Target, the type VI secretion system tube protein Hcp: MALYVQCKDIEGEATDSNHQKWIICDSASLPVFRSIPSGAVDQQRTKGETSLGDITLVRQLDKSSPKLMEACALGKFNKEVKIEFTTTTGGKTDTYLSWKLENVVFTGYSCHGNSSGEPLPSEQISMNFTKITKTYTEFDNKTGSKKGNVEASYEMGANKA

Starting binder: SRGVLVELLFKRLFPDQLQMMKRVKRLVEREVPGSRMIFAIFGNEVDIILPFPDESPDAPERIRRIIRRSLDRVFGPGQARITRFEEVN

Predicted complex (target, then binder):
Amino acid sequence: MALYVQCKDIEGEATDSNHQKWIICDSASLPVFRSIPSGAVDQQRTKGETSLGDITLVRQLDKSSPKLMEACALGKFNKEVKIEFTTTTGGKTDTYLSWKLENVVFTGYSCHGNSSGEPLPSEQISMNFTKITKTYTEFDNKTGSKKGNVEASYEMGANKA
Amino acid sequence: SRGVLVELLFKRLFPDQLQMMKRVKRLVEREVPGSRMIFAIFGNEVDIILPFPDESPDAPERIRRIIRRSLDRVFGPGQARITRFEEVN
């Protein structure tokens, strides 16, 4: 069971057959906001525009760290970044949740010591994007067979009534 | 390997939700030795995968209670609803 991230030209330490050299993470976080129009009162406050903040990844330091820090420092553009939330059944990896990010720029990198017993420093990486496609995949718990997908997407600045 | 898949729905958006979820992770991992809580936050929705080594038949139910207690302690009672809880292998 793991959270894997694929970035072009940035190799991580993942060894899963479907995610070889993907970046291993502990969490991915996407904040959601709605703006409230200036002067709006009561029910008018629901007429704001939805916006998504940057995605924050939390992980332990590994071989991908120097290139992730460099990508942030240089503002490197990535056409696509994939984030996959997975389980393993009988040696096969199943992706239950997938976030496909489009037009990605790394916006933050920080590295922190962890006194709570972690063997390696904790890192946070932030990513800005213009589009996210969230895909949820259902599997049969007994057979591991795929039962179907539920998909939603959101594009920044496209939220026009 | 045994694990649980958990889905949460929060009553509201918390500005520091990532830091609060990191506290939940520490509490749960302390109470479930050898486990590692992996999570994804999307607004007020959280997906959790928690692998654990305990082979006892009642481990998932104990883990559900530990998660409930940890969420209540960090976020306050009634803020997070468990909308899905399933054992995965």

All structures here are computed rather than measured, so every effect on binding is a prediction.

## Candidate 1

The binder's third strand takes asparagine in place of Asp47, glutamine in place of Ile49 and isoleucine in place of Pro51. Asp47 lies against the target's Phe85 and Leu97, Ile49 against its Met1, Phe85 and Thr87, and Pro51 against its Met1. The predicted effect is strongly negative, and the starting design remains the incumbent. No reliable pose emerges, so contacts cannot identify the cause.

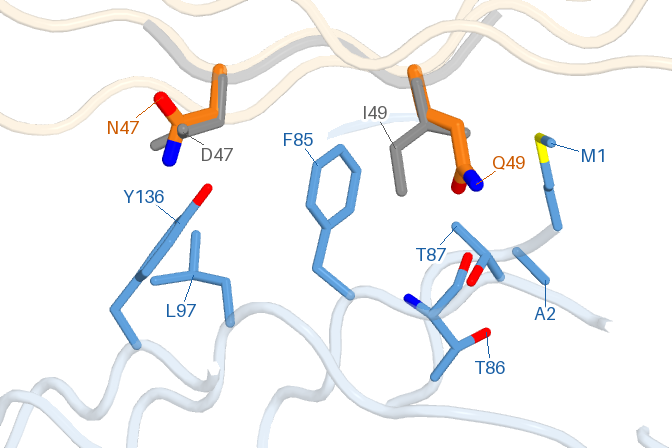
Gln49 and Asn47 overlaid on the earlier pose near target Met1, Phe85 and Leu97, with old side chains gray, new ones orange and target residues blue. These views use one predicted model apiece and draw its polar contacts as dashes; the text follows the consensus of the predictions, so the two can differ.

## Candidate 2

Asn47 and Gln49 return, now with leucine in place of Lys22, a first-helix residue hydrogen-bonded to the target's Gln124. This candidate is predicted to bind more tightly and becomes the incumbent. Leu22 only grazes target Val58, Asn47 keeps the aspartate's contacts, and Gln49 meets target Met1 and Tyr96 while hydrogen-bonding to the Thr86 backbone. A neutral amide at 47 may suit its hydrophobic neighbors better than a charge. The contrast with candidate 1 casts suspicion on Ile51, although position 22 also differs.

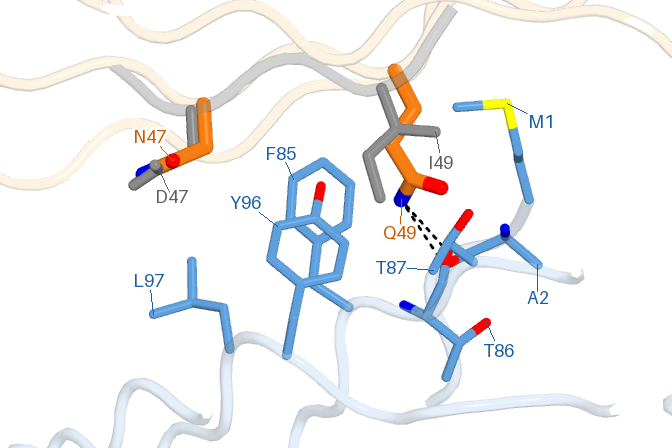
Gln49 and Asn47 beside target Met1, Phe85, Thr86, Tyr96 and Leu97.

## Candidate 3

Tryptophan in place of Leu50 accompanies tyrosine in place of Val88. Both original strand residues touch the target's Met1, Leu50 only faintly. A large loss is predicted, and neither is kept. Trp50 finds no lasting partner and Tyr88 merely brushes target Thr88, suggesting added bulk with little packing in return.

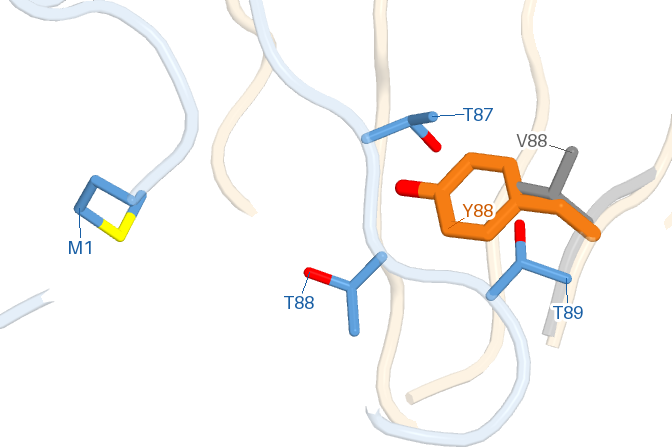
Tyr88 near target Met1, Thr87 and Thr88.

## Candidate 4

Here the binder has lysine in place of Leu13, a loop residue touching target Val32, and serine in place of Phe42, a second-strand residue against target Leu30, Val32, Trp99 and Lys134. The pair is predicted to be very harmful and is dropped. Lys13 hydrogen-bonds to the target's Val32 backbone and Ser42 to its Lys134, probably poor compensation for uncovering a hydrophobic patch.

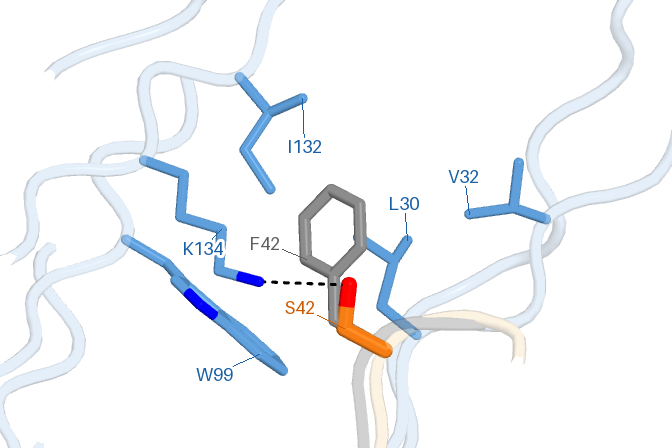
Ser42 facing target Leu30, Val32, Trp99 and Lys134.

## Candidate 5

The replacements are arginine in place of Ile38, which contacts target Ala2, Leu3 and Phe85 from the second strand, and methionine in place of Gln49, the partner of the target's Thr86 backbone. Predicted binding is much weaker, leaving the incumbent unchanged. The pose is uncertain, but a charge among nonpolar groups and a lost hydrogen bond are plausible costs.

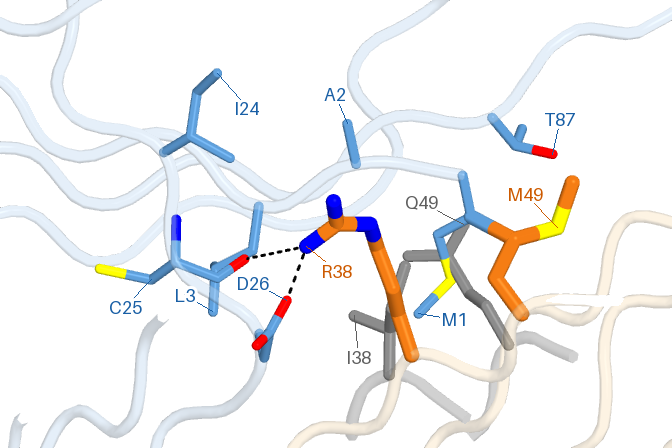
Arg38 and Met49 near target Met1, Ala2, Leu3 and Asp26.

## Candidate 6

This candidate carries valine in place of Ala40, which faces target Phe85 and Trp99 from the second strand, and valine in place of Ile63, a second-helix residue off the interface. The predicted effect is positive, and both enter the incumbent. Val40 additionally reaches target Leu3 and Leu97, and binder Gln49 gains a hydrogen bond to target Thr87. Fuller hydrophobic packing is the likely reason, though Val63 may contribute indirectly.

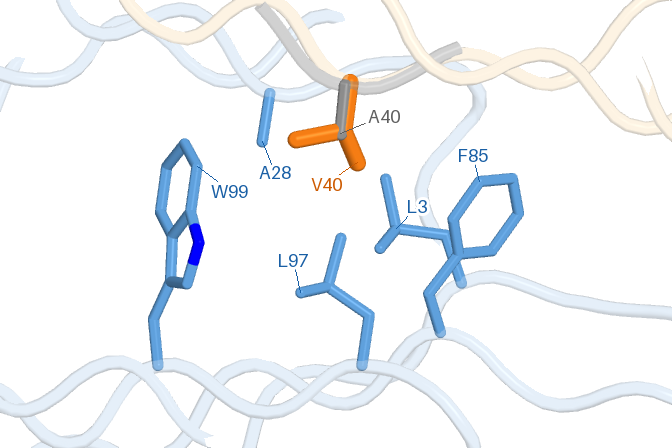
Val40 among target Leu3, Phe85, Leu97 and Trp99.

## Candidate 7

The binder receives asparagine in place of Arg2, phenylalanine in place of Ile41 and glycine in place of Glu45. Arg2 skims the target's Met1, Ile41 touches its Ser29 and pairs with the Ala28 and Leu30 backbone, and Glu45 forms a salt bridge with its Lys134. The set is predicted to be very harmful and is discarded. No dependable pose results; glycine cannot form that bridge and may also loosen the third strand.

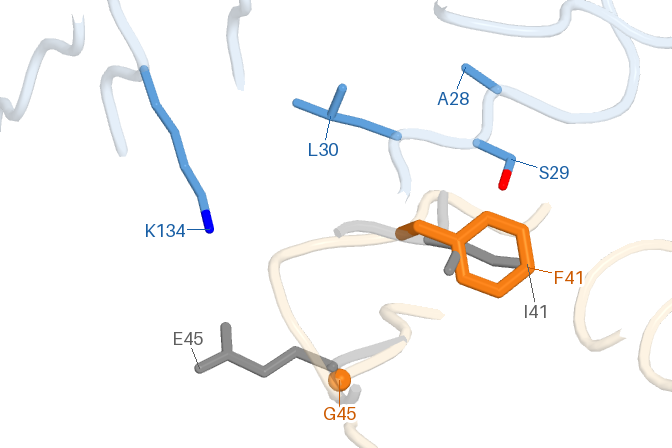
Phe41 and Gly45 overlaid on the earlier pose beside target Ala28, Ser29, Leu30 and Lys134.

## Candidate 8

Glutamine in place of Glu7 joins methionine in place of both Leu22 and Ile41. Glu7, on the first strand, grazes target Tyr136, Leu22 now rests on target Val58, and Ile41 pairs with the target's strand. Binding is predicted to weaken sharply, so the incumbent stands. Both methionines preserve the contacts, while Gln7 disengages and binder Gln49 loses its bond to target Thr87. These small shifts hardly explain the size of the loss.

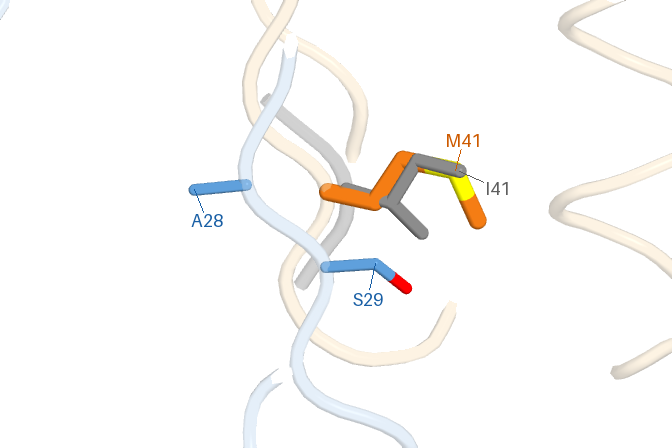
Met41 beside target Ala28 and Ser29.

## Candidate 9

Glutamate appears in place of both Arg12, in a loop, and Asp72, in the second helix; neither has a steady target contact. The result is a predicted gain, and both are carried forward. The glutamates also stay off the target, so contacts offer no explanation. Overall charge or the binder's own stability might be responsible.

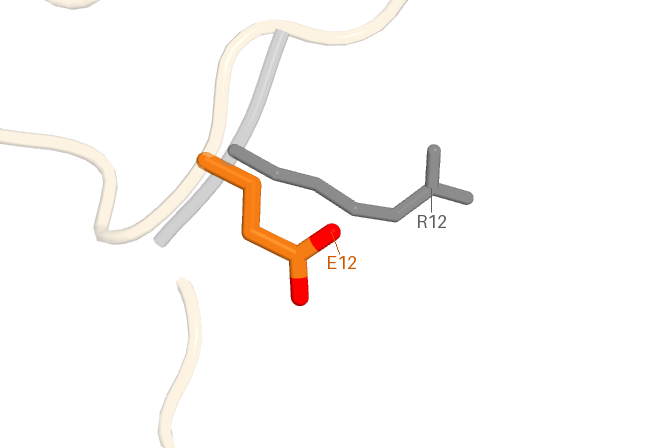
Glu12, with no target residue close enough to draw.

## Candidate 10

This design puts arginine in place of Glu12, proline in place of Ile38 and leucine in place of Gln49. Glu12 has no partner, Ile38 touches target Phe85, and Gln49 hydrogen-bonds to target Thr86 and Thr87. It is predicted to bind far more weakly and is set aside. Pro38 and Leu49 still pack, but those hydrogen bonds vanish, as does binder Asn47's bond to target Tyr96. Proline may also distort the pairing strand.

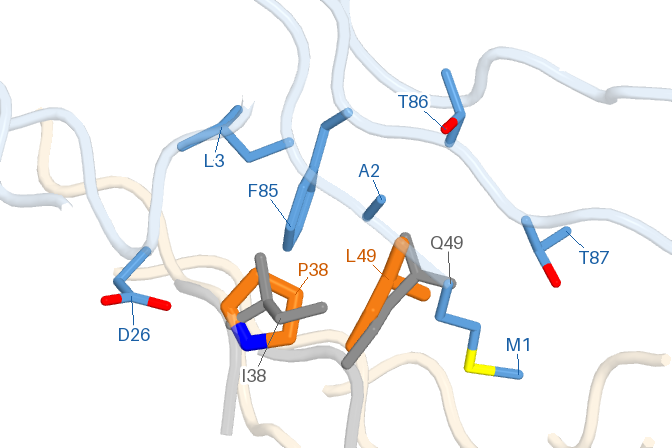
Leu49 and Pro38 near target Met1, Ala2, Phe85 and Thr86.

## Candidate 11

Lysine in place of Phe39 is combined with tyrosine in place of Glu87. Phe39 covers the target's Ser27 and pairs with its Asp26 and Ala28 backbone, while Glu87, on the fourth strand, brushes its Asn141. The predicted loss is large, and neither survives. Without a credible pose, disturbed packing around the strand pairing is only a guess.

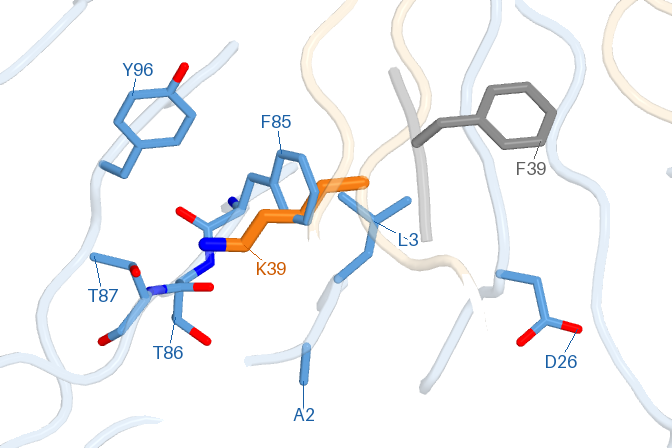
Lys39 overlaid on the earlier pose, with target Leu3, Asp26 and Phe85.

## Candidate 12

The binder takes glutamate in place of Gln19, alanine in place of Val40 and isoleucine in place of Gln49. Gln19, on the first helix, grazes target Gln124, Val40 fills the hollow by target Trp99, and Gln49 bonds to the target's threonines. The predicted effect is negative, and the incumbent holds. Glu19 has no steady contact, Ala40 touches only target Trp99, and Ile49 packs without hydrogen bonds. This fits the earlier gains involving Val40 and Gln49 without isolating either.

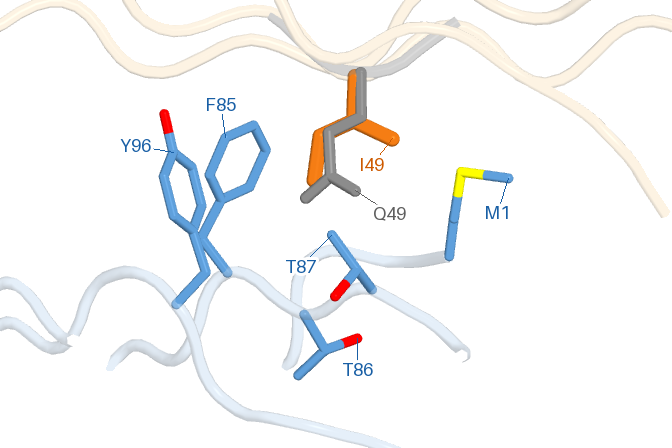
Ile49 beside target Met1, Phe85, Thr87 and Tyr96.

## Candidate 13

The replacements are phenylalanine in place of Arg36, a loop residue salt-bridged to target Asp26, and methionine in place of Phe39, which overlies target Ser27. Together they are predicted to be very harmful and are not retained. Met39 maintains the backbone pairing, whereas Phe36 only rests against the target's aspartate. The missing salt bridge is the clearest suspect.

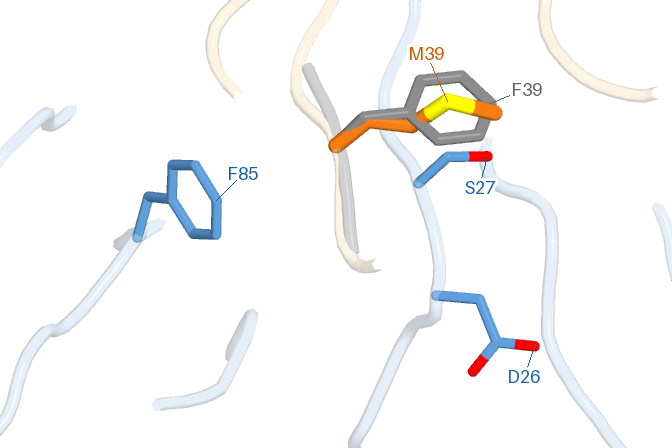
Met39 near target Asp26, Ser27 and Phe85.

## Candidate 14

This candidate has glutamine in place of Glu7, threonine in place of Ile48 and tyrosine in place of Arg84. Glu7 now hydrogen-bonds to target Tyr96 and Tyr136, Arg84 also bonds to Tyr136, and Ile48 scarcely reaches target Phe85. Much weaker binding is predicted, and all three are dropped. The pose is unreliable, but altering both partners of target Tyr136 may break that polar network.

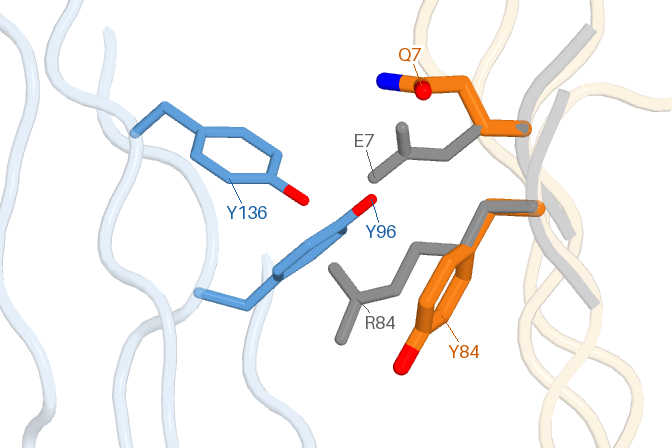
Gln7 and Tyr84 overlaid on the earlier pose beside target Tyr96 and Tyr136.

## Candidate 15

Glutamine in place of Arg2 comes with glutamate in place of Met37, on the second strand. The originals lightly touch target Met1 and Asp26, respectively. A large predicted loss leaves the incumbent in place. Gln2 disengages, and Glu37 stays near the target's aspartate, where like charges may repel. Binder Glu7 and Asn47 also lose hydrogen bonds to target Tyr136 and Tyr96, respectively.

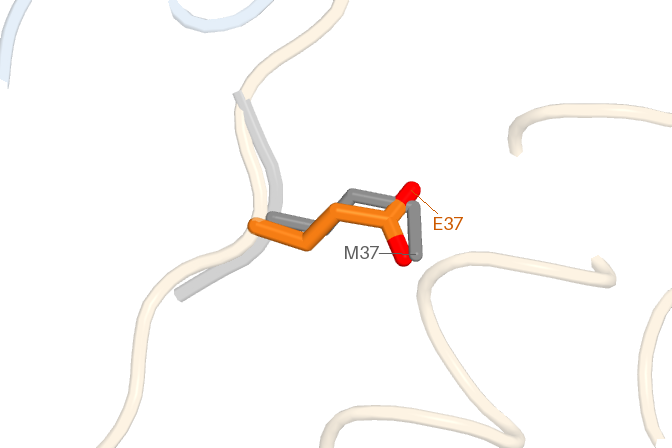
Glu37, with no target residue within drawing range.

## Candidate 16

Tryptophan stands in place of both Phe42, on the target's Leu30–Val32 patch, and Asn47, which hydrogen-bonds to its Tyr96. The predicted effect is strongly negative, and both are discarded. Trp42 trades target Val32 for Ile132, and Trp47 reaches target Lys134 but forfeits the hydrogen bond. Binder Gln49 also leaves target Thr87, suggesting that the larger rings shift the fit.

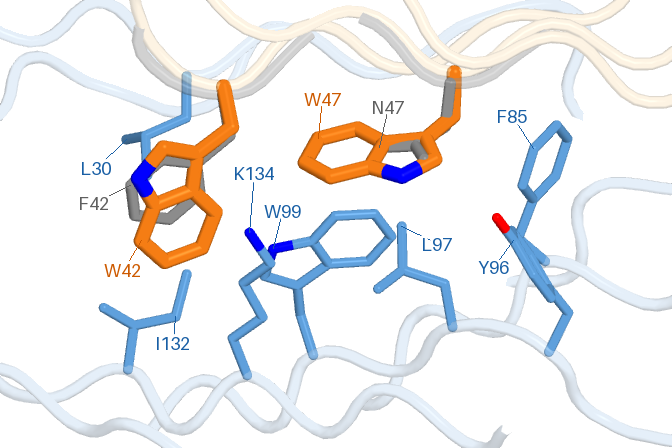
Trp42 and Trp47 among target Leu30, Tyr96, Trp99 and Lys134.

## Candidate 17

The binder carries aspartate in place of Glu7, the partner of target Tyr96 and Tyr136, and lysine in place of Leu18, a first-helix residue against target Ser29, Thr56 and Val58. It is predicted to bind much more weakly and is not adopted. Asp7 loses both tyrosines, probably being too short. Lys18 hydrogen-bonds to target Gln124 but gives up hydrophobic contact with Val58.

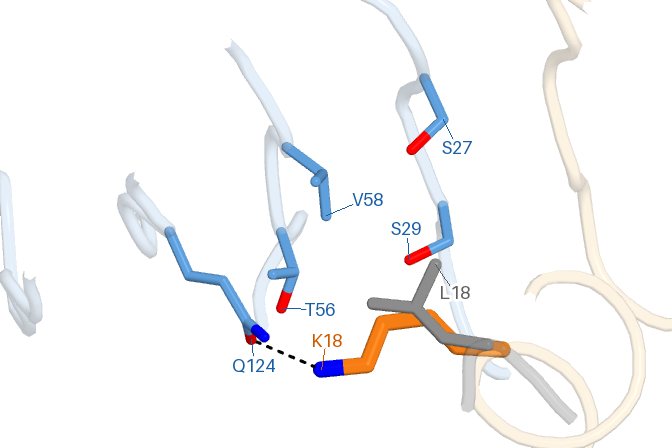
Lys18 near target Ser29, Thr56, Val58 and Gln124.

## What the predictions favor

Candidate 9 is the best overall, with a confidently modeled interface and far tighter predicted binding than the start. It carries Glu12, Leu22, Val40, Asn47, Gln49, Val63 and Glu72.

Final binder: SRGVLVELLFKELFPDQLQMMLRVKRLVEREVPGSRMIFVIFGNEVNIQLPFPDESPDAPERVRRIIRRSLERVFGPGQARITRFEEVN

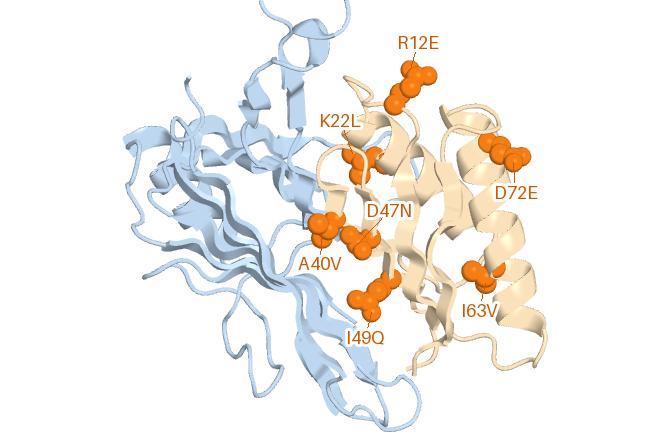
The final complex, with the target pale blue, the binder pale orange and side chains differing from the start as orange spheres.

The predictions favor a binder whose Phe39, Ile41 and Gly43 pair backbone to backbone with target Asp26, Ala28 and Leu30. Nonpolar side chains of fitting size support this pairing: binder Ile38 on target Phe85, Val40 among target Leu3, Phe85, Leu97 and Trp99, Phe42 on the target's Leu30–Val32 patch, and Leu18 on target Val58.

Around this core, the models favor neutral amides at binder positions 47 and 49, bonding to target Tyr96, Thr86 and Thr87. They also favor keeping binder Arg36 opposite target Asp26, Glu45 opposite target Lys134, and Glu7 and Arg84 beside target Tyr136, with Pro51 against target Met1.

Every replacement was tested in combination, so individual preferences remain inferences. The patterns to avoid are charges at hydrophobic contacts, a tiny or oversized side chain at binder position 42, proline or glycine within the interface strands, and nonpolar residues in place of the polar partners.